Interviewer: The target is an Hsp20/alpha crystallin family protein: MSYDDFFREFDHVFSGMSGPRRFGGFVPNADAYVTDDGATLIVEVELAGVQPEHIRVAVEGRRLYIAGKREPTIKARRGTLLLKEIGHGEFAKEILLPAPIEEGEVSAVYRDGILTISLPIARDRELAPIIHTELRMTIRRMPV

The starting design is a 74-residue minibinder: QRPPTLEEAFFAYVGMMRRFTRAIAAERRADPGSEKLRLLEEMLSRAREAGQNASADQRTRGTAIMERFLKALQ

This is the structural model for those sequences.
Amino acid sequence: MSYDDFFREFDHVFSGMSGPRRFGGFVPNADAYVTDDGATLIVEVELAGVQPEHIRVAVEGRRLYIAGKREPTIKARRGTLLLKEIGHGEFAKEILLPAPIEEGEVSAVYRDGILTISLPIARDRELAPIIHTELRMTIRRMPV
Amino acid sequence: QRPPTLEEAFFAYVGMMRRFTRAIAAERRADPGSEKLRLLEEMLSRAREAGQNASADQRTRGTAIMERFLKALQ
């Protein structure tokens, strides 16, 4: 098999069906900004009603990946649904960051339905081997 | 046995991209002009451009192709 065959096969997987008819999840809203000292990127993600243990965050290069699930809190079986705009089920989001990140220093806090991710901008150094830090990142619930 | 969740497929895909990043770093140190390096970079670039709305199935299939590609280069 030529290497061009791999590229064509890969492109075919992602160029398939138009629209997200097999995608049952949602994409949460987010804002991003840089702190005044230029040292840290802050990403805030709207995830009201999500249990923090159901959120996973990872960084790869300049990309921030957020995924998890939001369970329904009210069963519509006891009433008639008249308007449905709140996404439930699985979610995923990818954010392209303007700078590379110190992956070992990424932290997250969940408070008042907002996930706040702090991403220190990488110092000018060679990338260390990637370890599983992002898969094990603890998301803290802050007291009000 | 069960199909992977969106989350599981998503982070398996991210893990595979990180394997490519490591392979690229190693090849760049060993032979920065190599065809292997160009091929690794091209596949990773394609993987990074996959849309954030990709299904669990698309991500799972893409991860498998990337793994086969990486093995074929080794």

Where do they meet?

Designer: Binder helix 1 lies across target strands carrying Y65, A67 and E90. Binder helices 2 and 3 hold a target helix bearing Y3, F6, F7, F10 and F14. All structures and binding effects here come from prediction, not laboratory measurement. Each trial is compared with the parent, the best design so far.

Interviewer: Should I expect E7T to boost binding?

Designer: Yes, a boost is predicted. In helix 1, glutamate forms a salt bridge with target R56. Threonine gives that up, stays against target A67, and hydrogen-bonds to target E90 and the G68 backbone. A short polar side chain seems to suit this spot. E7T is kept.

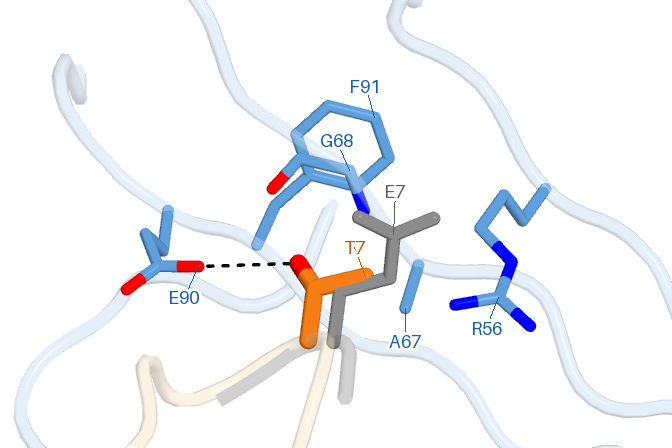
E7T near target R56, A67, G68 and E90, with the old side chain gray, the new one orange and target residues blue. The close-ups each come from a single predicted structure, whose polar contacts are dashed; the discussion ignores those that don't recur across predictions.

Interviewer: True or false: the S55F variant binds less tightly than the parent.

Designer: True, far less tightly by prediction. The loop serine touches target R22, while the variant has no reliable placement on the target. The ring may be too bulky for this loop. The parent stays.

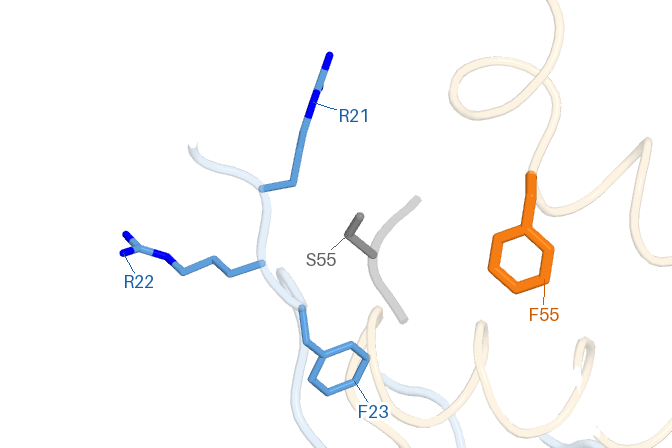
S55F, laid onto the parent's pose, near target R21, R22 and F23.

Interviewer: What would you expect F10K to do to binding?

Designer: Probably weaken it. This helix 1 ring rests against target Y65, A67 and A92, whereas lysine finds no lasting contact. A charged, flexible chain is presumably a poor cover for that largely nonpolar patch. Phenylalanine stays.

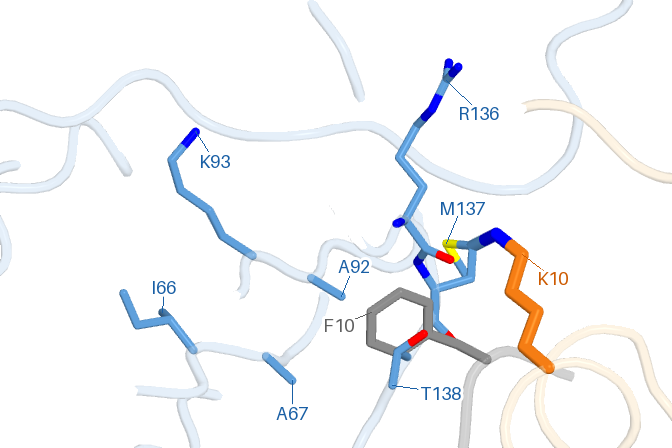
F10K near target A67, A92 and K93.

Interviewer: Classify binding with M17R/N53Q as increased, decreased or unchanged.

Designer: Increased, in the model. Methionine 17 in helix 1 leans on target E60 and Y65. Arginine hydrogen-bonds to Y65 and forms a salt bridge with target E94, despite the like charge of target R63 nearby. Loop position 53 touches target F23 either way. The new polar bonds may help, but neither substitution is isolated. Both are kept.

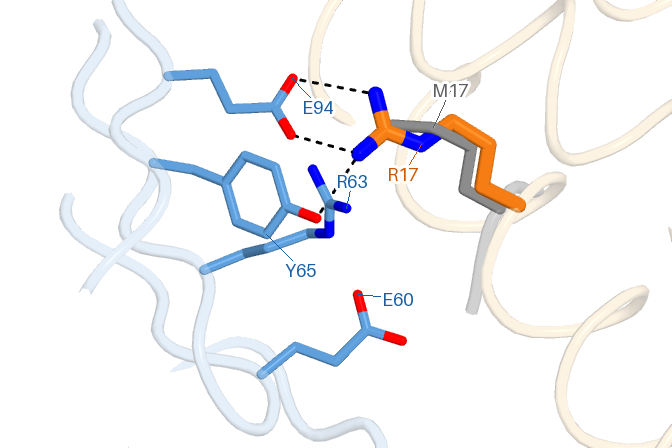
M17R near target E60, R63, Y65 and E94.

Interviewer: Does R46V hurt binding?

Designer: Yes, it is predicted to. Valine in helix 2 still meets target F7 and F10 but loses arginine's salt bridge with target D11. Arginine probably serves twice, with its chain against the rings and its charge beside the acid. It stays.

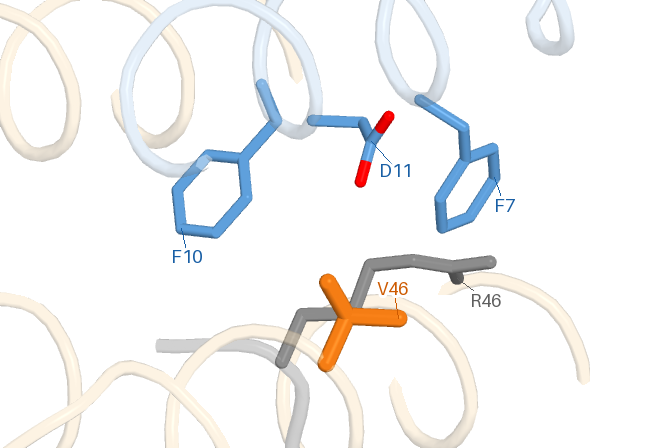
R46V near target F7, F10 and D11.

Interviewer: Should I expect Q52M to boost binding?

Designer: No, expect a decline. The loop glutamine touches target V27 and hydrogen-bonds to the target E94 backbone. Methionine only rests against E94, and lacking an amide may be what costs it. The parent stands.

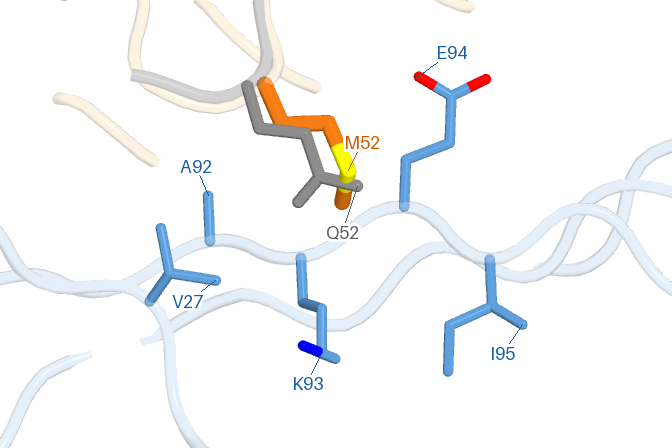
Q52M near target V27 and E94.

Interviewer: True or false: the F10M variant binds less tightly than the parent.

Designer: True, as modelled. Methionine keeps target Y65 and A92 but misses A67, as does binder F11 now. Contacts gained elsewhere do not compensate. Taken with lysine, this suggests the patch favors a broad ring, so F10 remains.

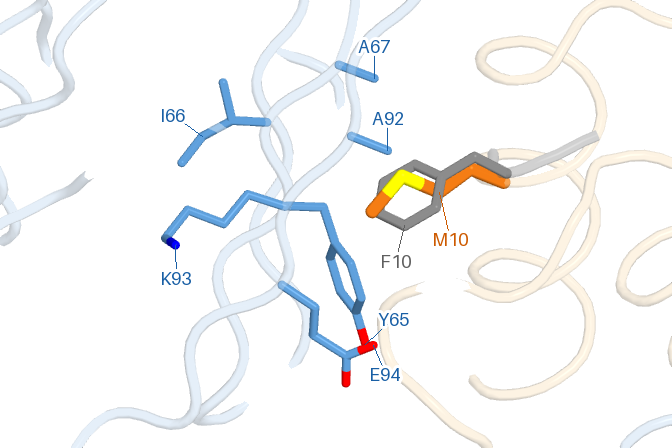
F10M near target Y65, A67 and A92.

Interviewer: What would you expect T7H to do to binding?

Designer: Probably weaken it greatly. Histidine touches only target R56, giving up threonine's contact with target A67 and hydrogen bonds to target E90. Its ring likely cannot tuck as close to the strands. Threonine stays.

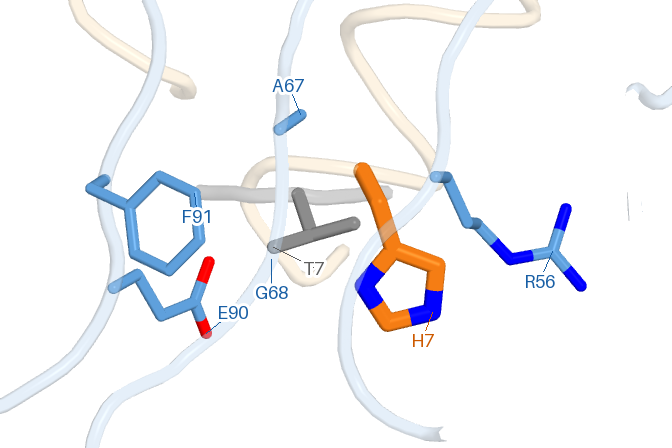
T7H near target R56, A67 and E90.

Interviewer: How would you classify the effect of R18K on binding?

Designer: Essentially unchanged, by prediction. Lysine in helix 1 keeps the positive charge beside target E60 but loses arginine's contact and backbone hydrogen bond with target H132. That link appears dispensable. With no gain, R18 remains.

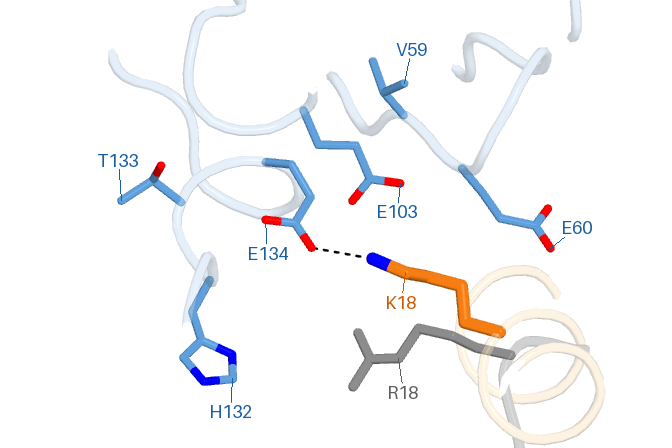
R18K near target E60 and H132.

Interviewer: Does V14I/Q58W hurt binding?

Designer: Yes, the predicted loss is large. In the parent, V14 in helix 1 touches target Y65. Q58 in helix 3 lies against target V13 and F14 and hydrogen-bonds to the V13 backbone. The variant has no dependable bound arrangement, and this trial alone cannot assign blame. The pair is dropped.

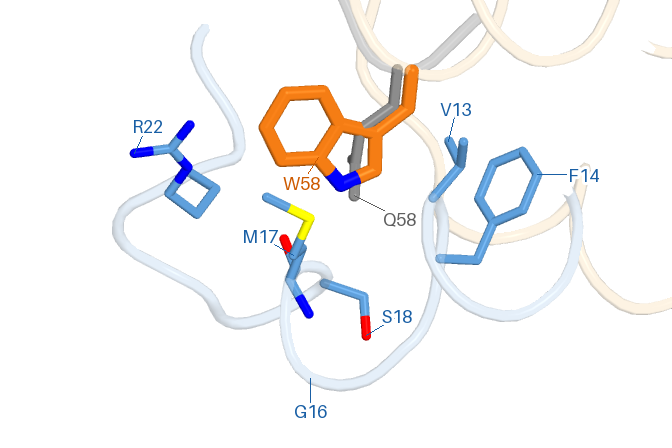
Q58W near target V13, F14 and M17.

Interviewer: Should I expect V14I alone to boost binding?

Designer: Yes, a boost is likely. Isoleucine meets target Y65 just as valine does, and its extra carbon may cover the ring more fully. That points to Q58W as the trouble in the pair. V14I joins the parent.

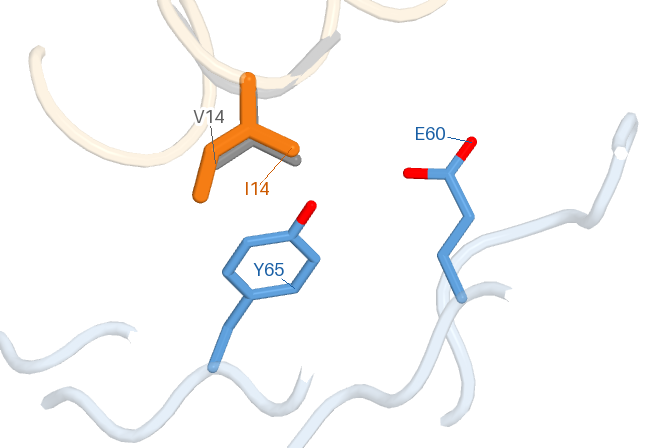
V14I near target E60 and Y65.

Interviewer: True or false: the Q52R variant binds less tightly than the parent.

Designer: True, the model says. Arginine holds no stable contact, losing target V27 and the hydrogen bond to the target E94 backbone. It can donate hydrogen bonds, so glutamine's length and shape probably matter too. Q52 stays.

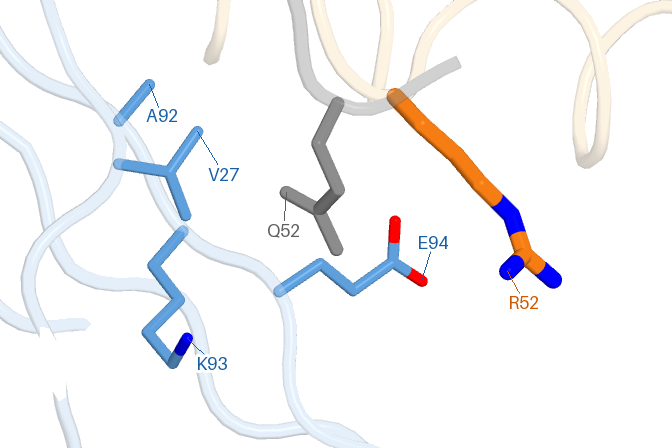
Q52R near target V27 and E94.

Interviewer: What would you expect M43V to do to binding?

Designer: Probably weaken it. Methionine reaches from helix 2 to target F6, F7 and F10, while valine meets only F7. It seems too short to fill this aromatic cluster, so methionine stays.

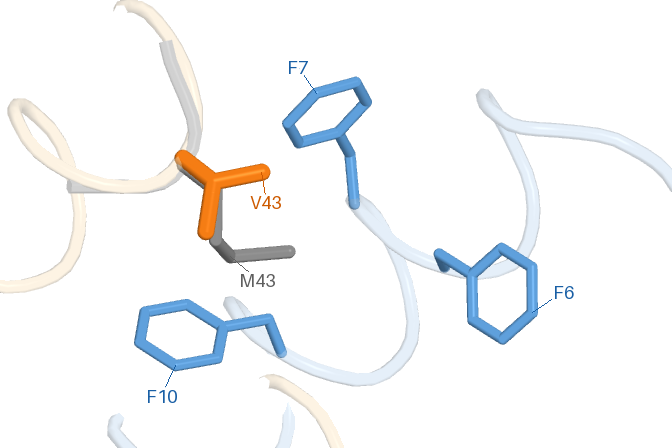
M43V near target F6, F7 and F10.

Interviewer: With Q52F, is binding increased, decreased or unchanged?

Designer: Sharply decreased, by prediction. The ring merely grazes target E94, and binder R18 loses a salt bridge with target E60. Every replacement tried here forfeits the hydrogen bond to the E94 backbone, a plausible shared cause. Glutamine remains.

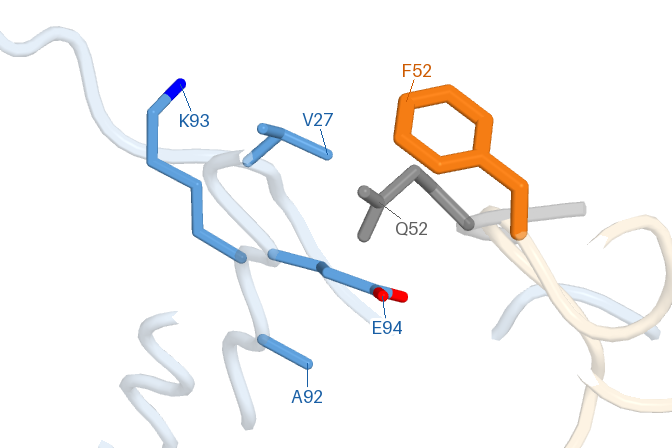
Q52F near target V27 and E94.

Interviewer: Does F11M/I65L hurt binding?

Designer: Yes, badly, in the model. F11 in helix 1 spans target R56, A58, Y65 and A67, but methionine only brushes the alanines. In helix 3, leucine keeps isoleucine's contacts with target E9 and F10 and adds target F6. The lost ring is the likelier cause, though neither substitution is tested alone. Both are dropped.

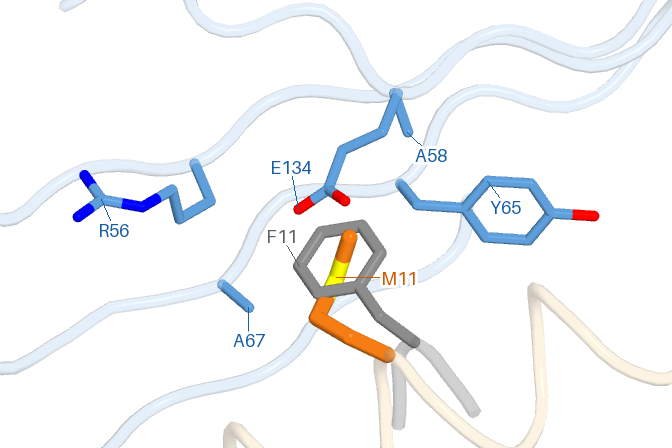
F11M near target R56, A58, Y65 and A67.

Interviewer: Should I expect Q58L to boost binding?

Designer: No, expect a steep decline. Leucine touches target V13 and M17 but loses target F14 and the hydrogen bond to the V13 backbone. Together with the tryptophan variant, this suggests that nonpolar bulk cannot replace the amide. Q58 stays.

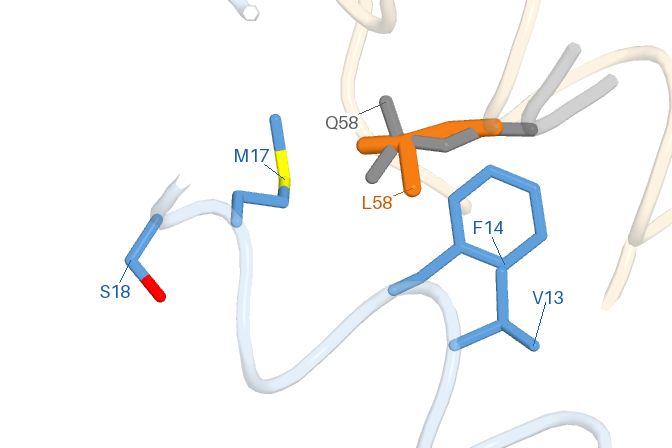
Q58L near target V13, F14 and M17.

Interviewer: True or false: the R59Y variant binds less tightly than the parent.

Designer: False, it is predicted to bind more tightly. Neither side chain in helix 3 holds a consistent target contact. Elsewhere, binder T7 trades its hydrogen bonds with target E90 for one to the target G68 backbone. The contacts do not explain the gain. R59Y is kept.

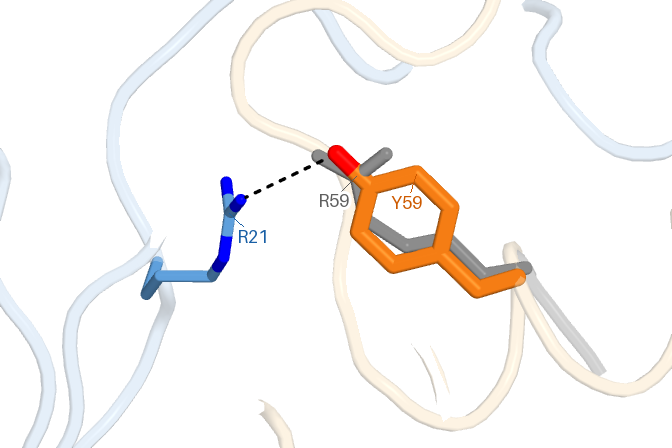
R59Y near target R21.

Interviewer: What would you expect A47G to do to binding?

Designer: Probably nothing. Alanine and glycine in helix 2 both just skim target F10, so the methyl group seems to add little. The parent stands.

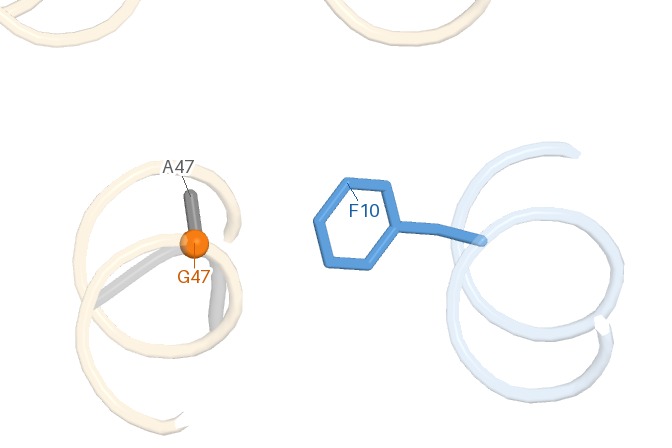
A47G near target F10.

Interviewer: Classify the effect of L73I on binding.

Designer: About unchanged, as computed. Both side chains meet target Y3 at the end of helix 3, where the branching appears to matter little. Leucine stays.

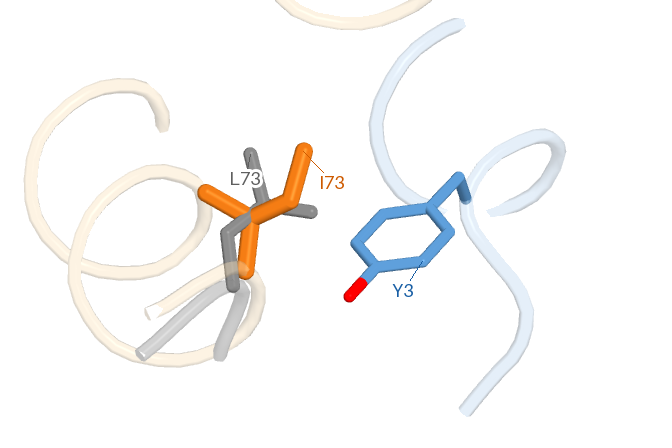
L73I near target Y3.

Interviewer: Which design is best overall?

Designer: The one carrying E7T/V14I/M17R/N53Q/R59Y, which is predicted to bind far better than the start, with a confidently modelled interface: QRPPTLTEAFFAYIGMRRRFTRAIAAERRADPGSEKLRLLEEMLSRAREAGQQASADQYTRGTAIMERFLKALQ

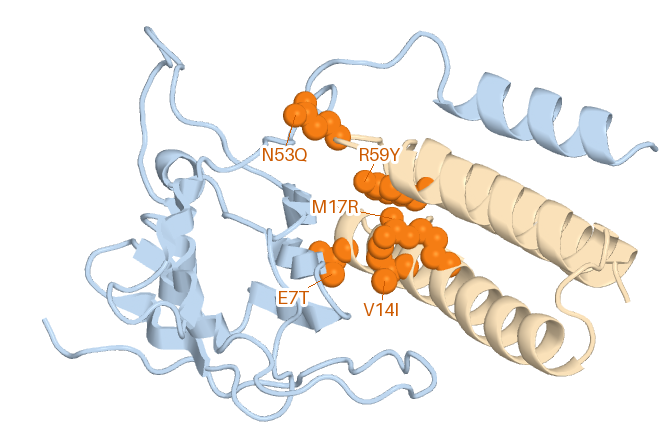
The whole final complex, target pale blue and binder pale orange, with side chains that differ from the start as orange spheres.

Interviewer: What does this target want from a binder?

Designer: On the target's strands, the predictions favor a ring at binder position 10, probably another at 11, and isoleucine at 14, together covering target Y65, A67 and A92. They favor threonine at 7, close to the target backbone. Arginine at 17 reaches target E94, though its benefit is seen only alongside Q53, and either arginine or lysine serves at 18 beside target E60.

Along the target's aromatic helix, they favor long side chains: methionine at binder position 43, and arginine at 46 pairing with target D11. Binder L39, I65, M66 and F69 also line this surface, though their individual contributions are untested. Glutamine is preferred at 58, where it bonds to the target backbone, and at 52, although that residue's contacts do not persist in the final model. Tyrosine at 59 is favored for unclear reasons, while 47 and 73 tolerate the small changes tried.

The predictions argue against rings at binder positions 7, 52 and 55, lysine or methionine at 10, shortening 43 or 46, and trading either of those glutamines for a nonpolar side chain.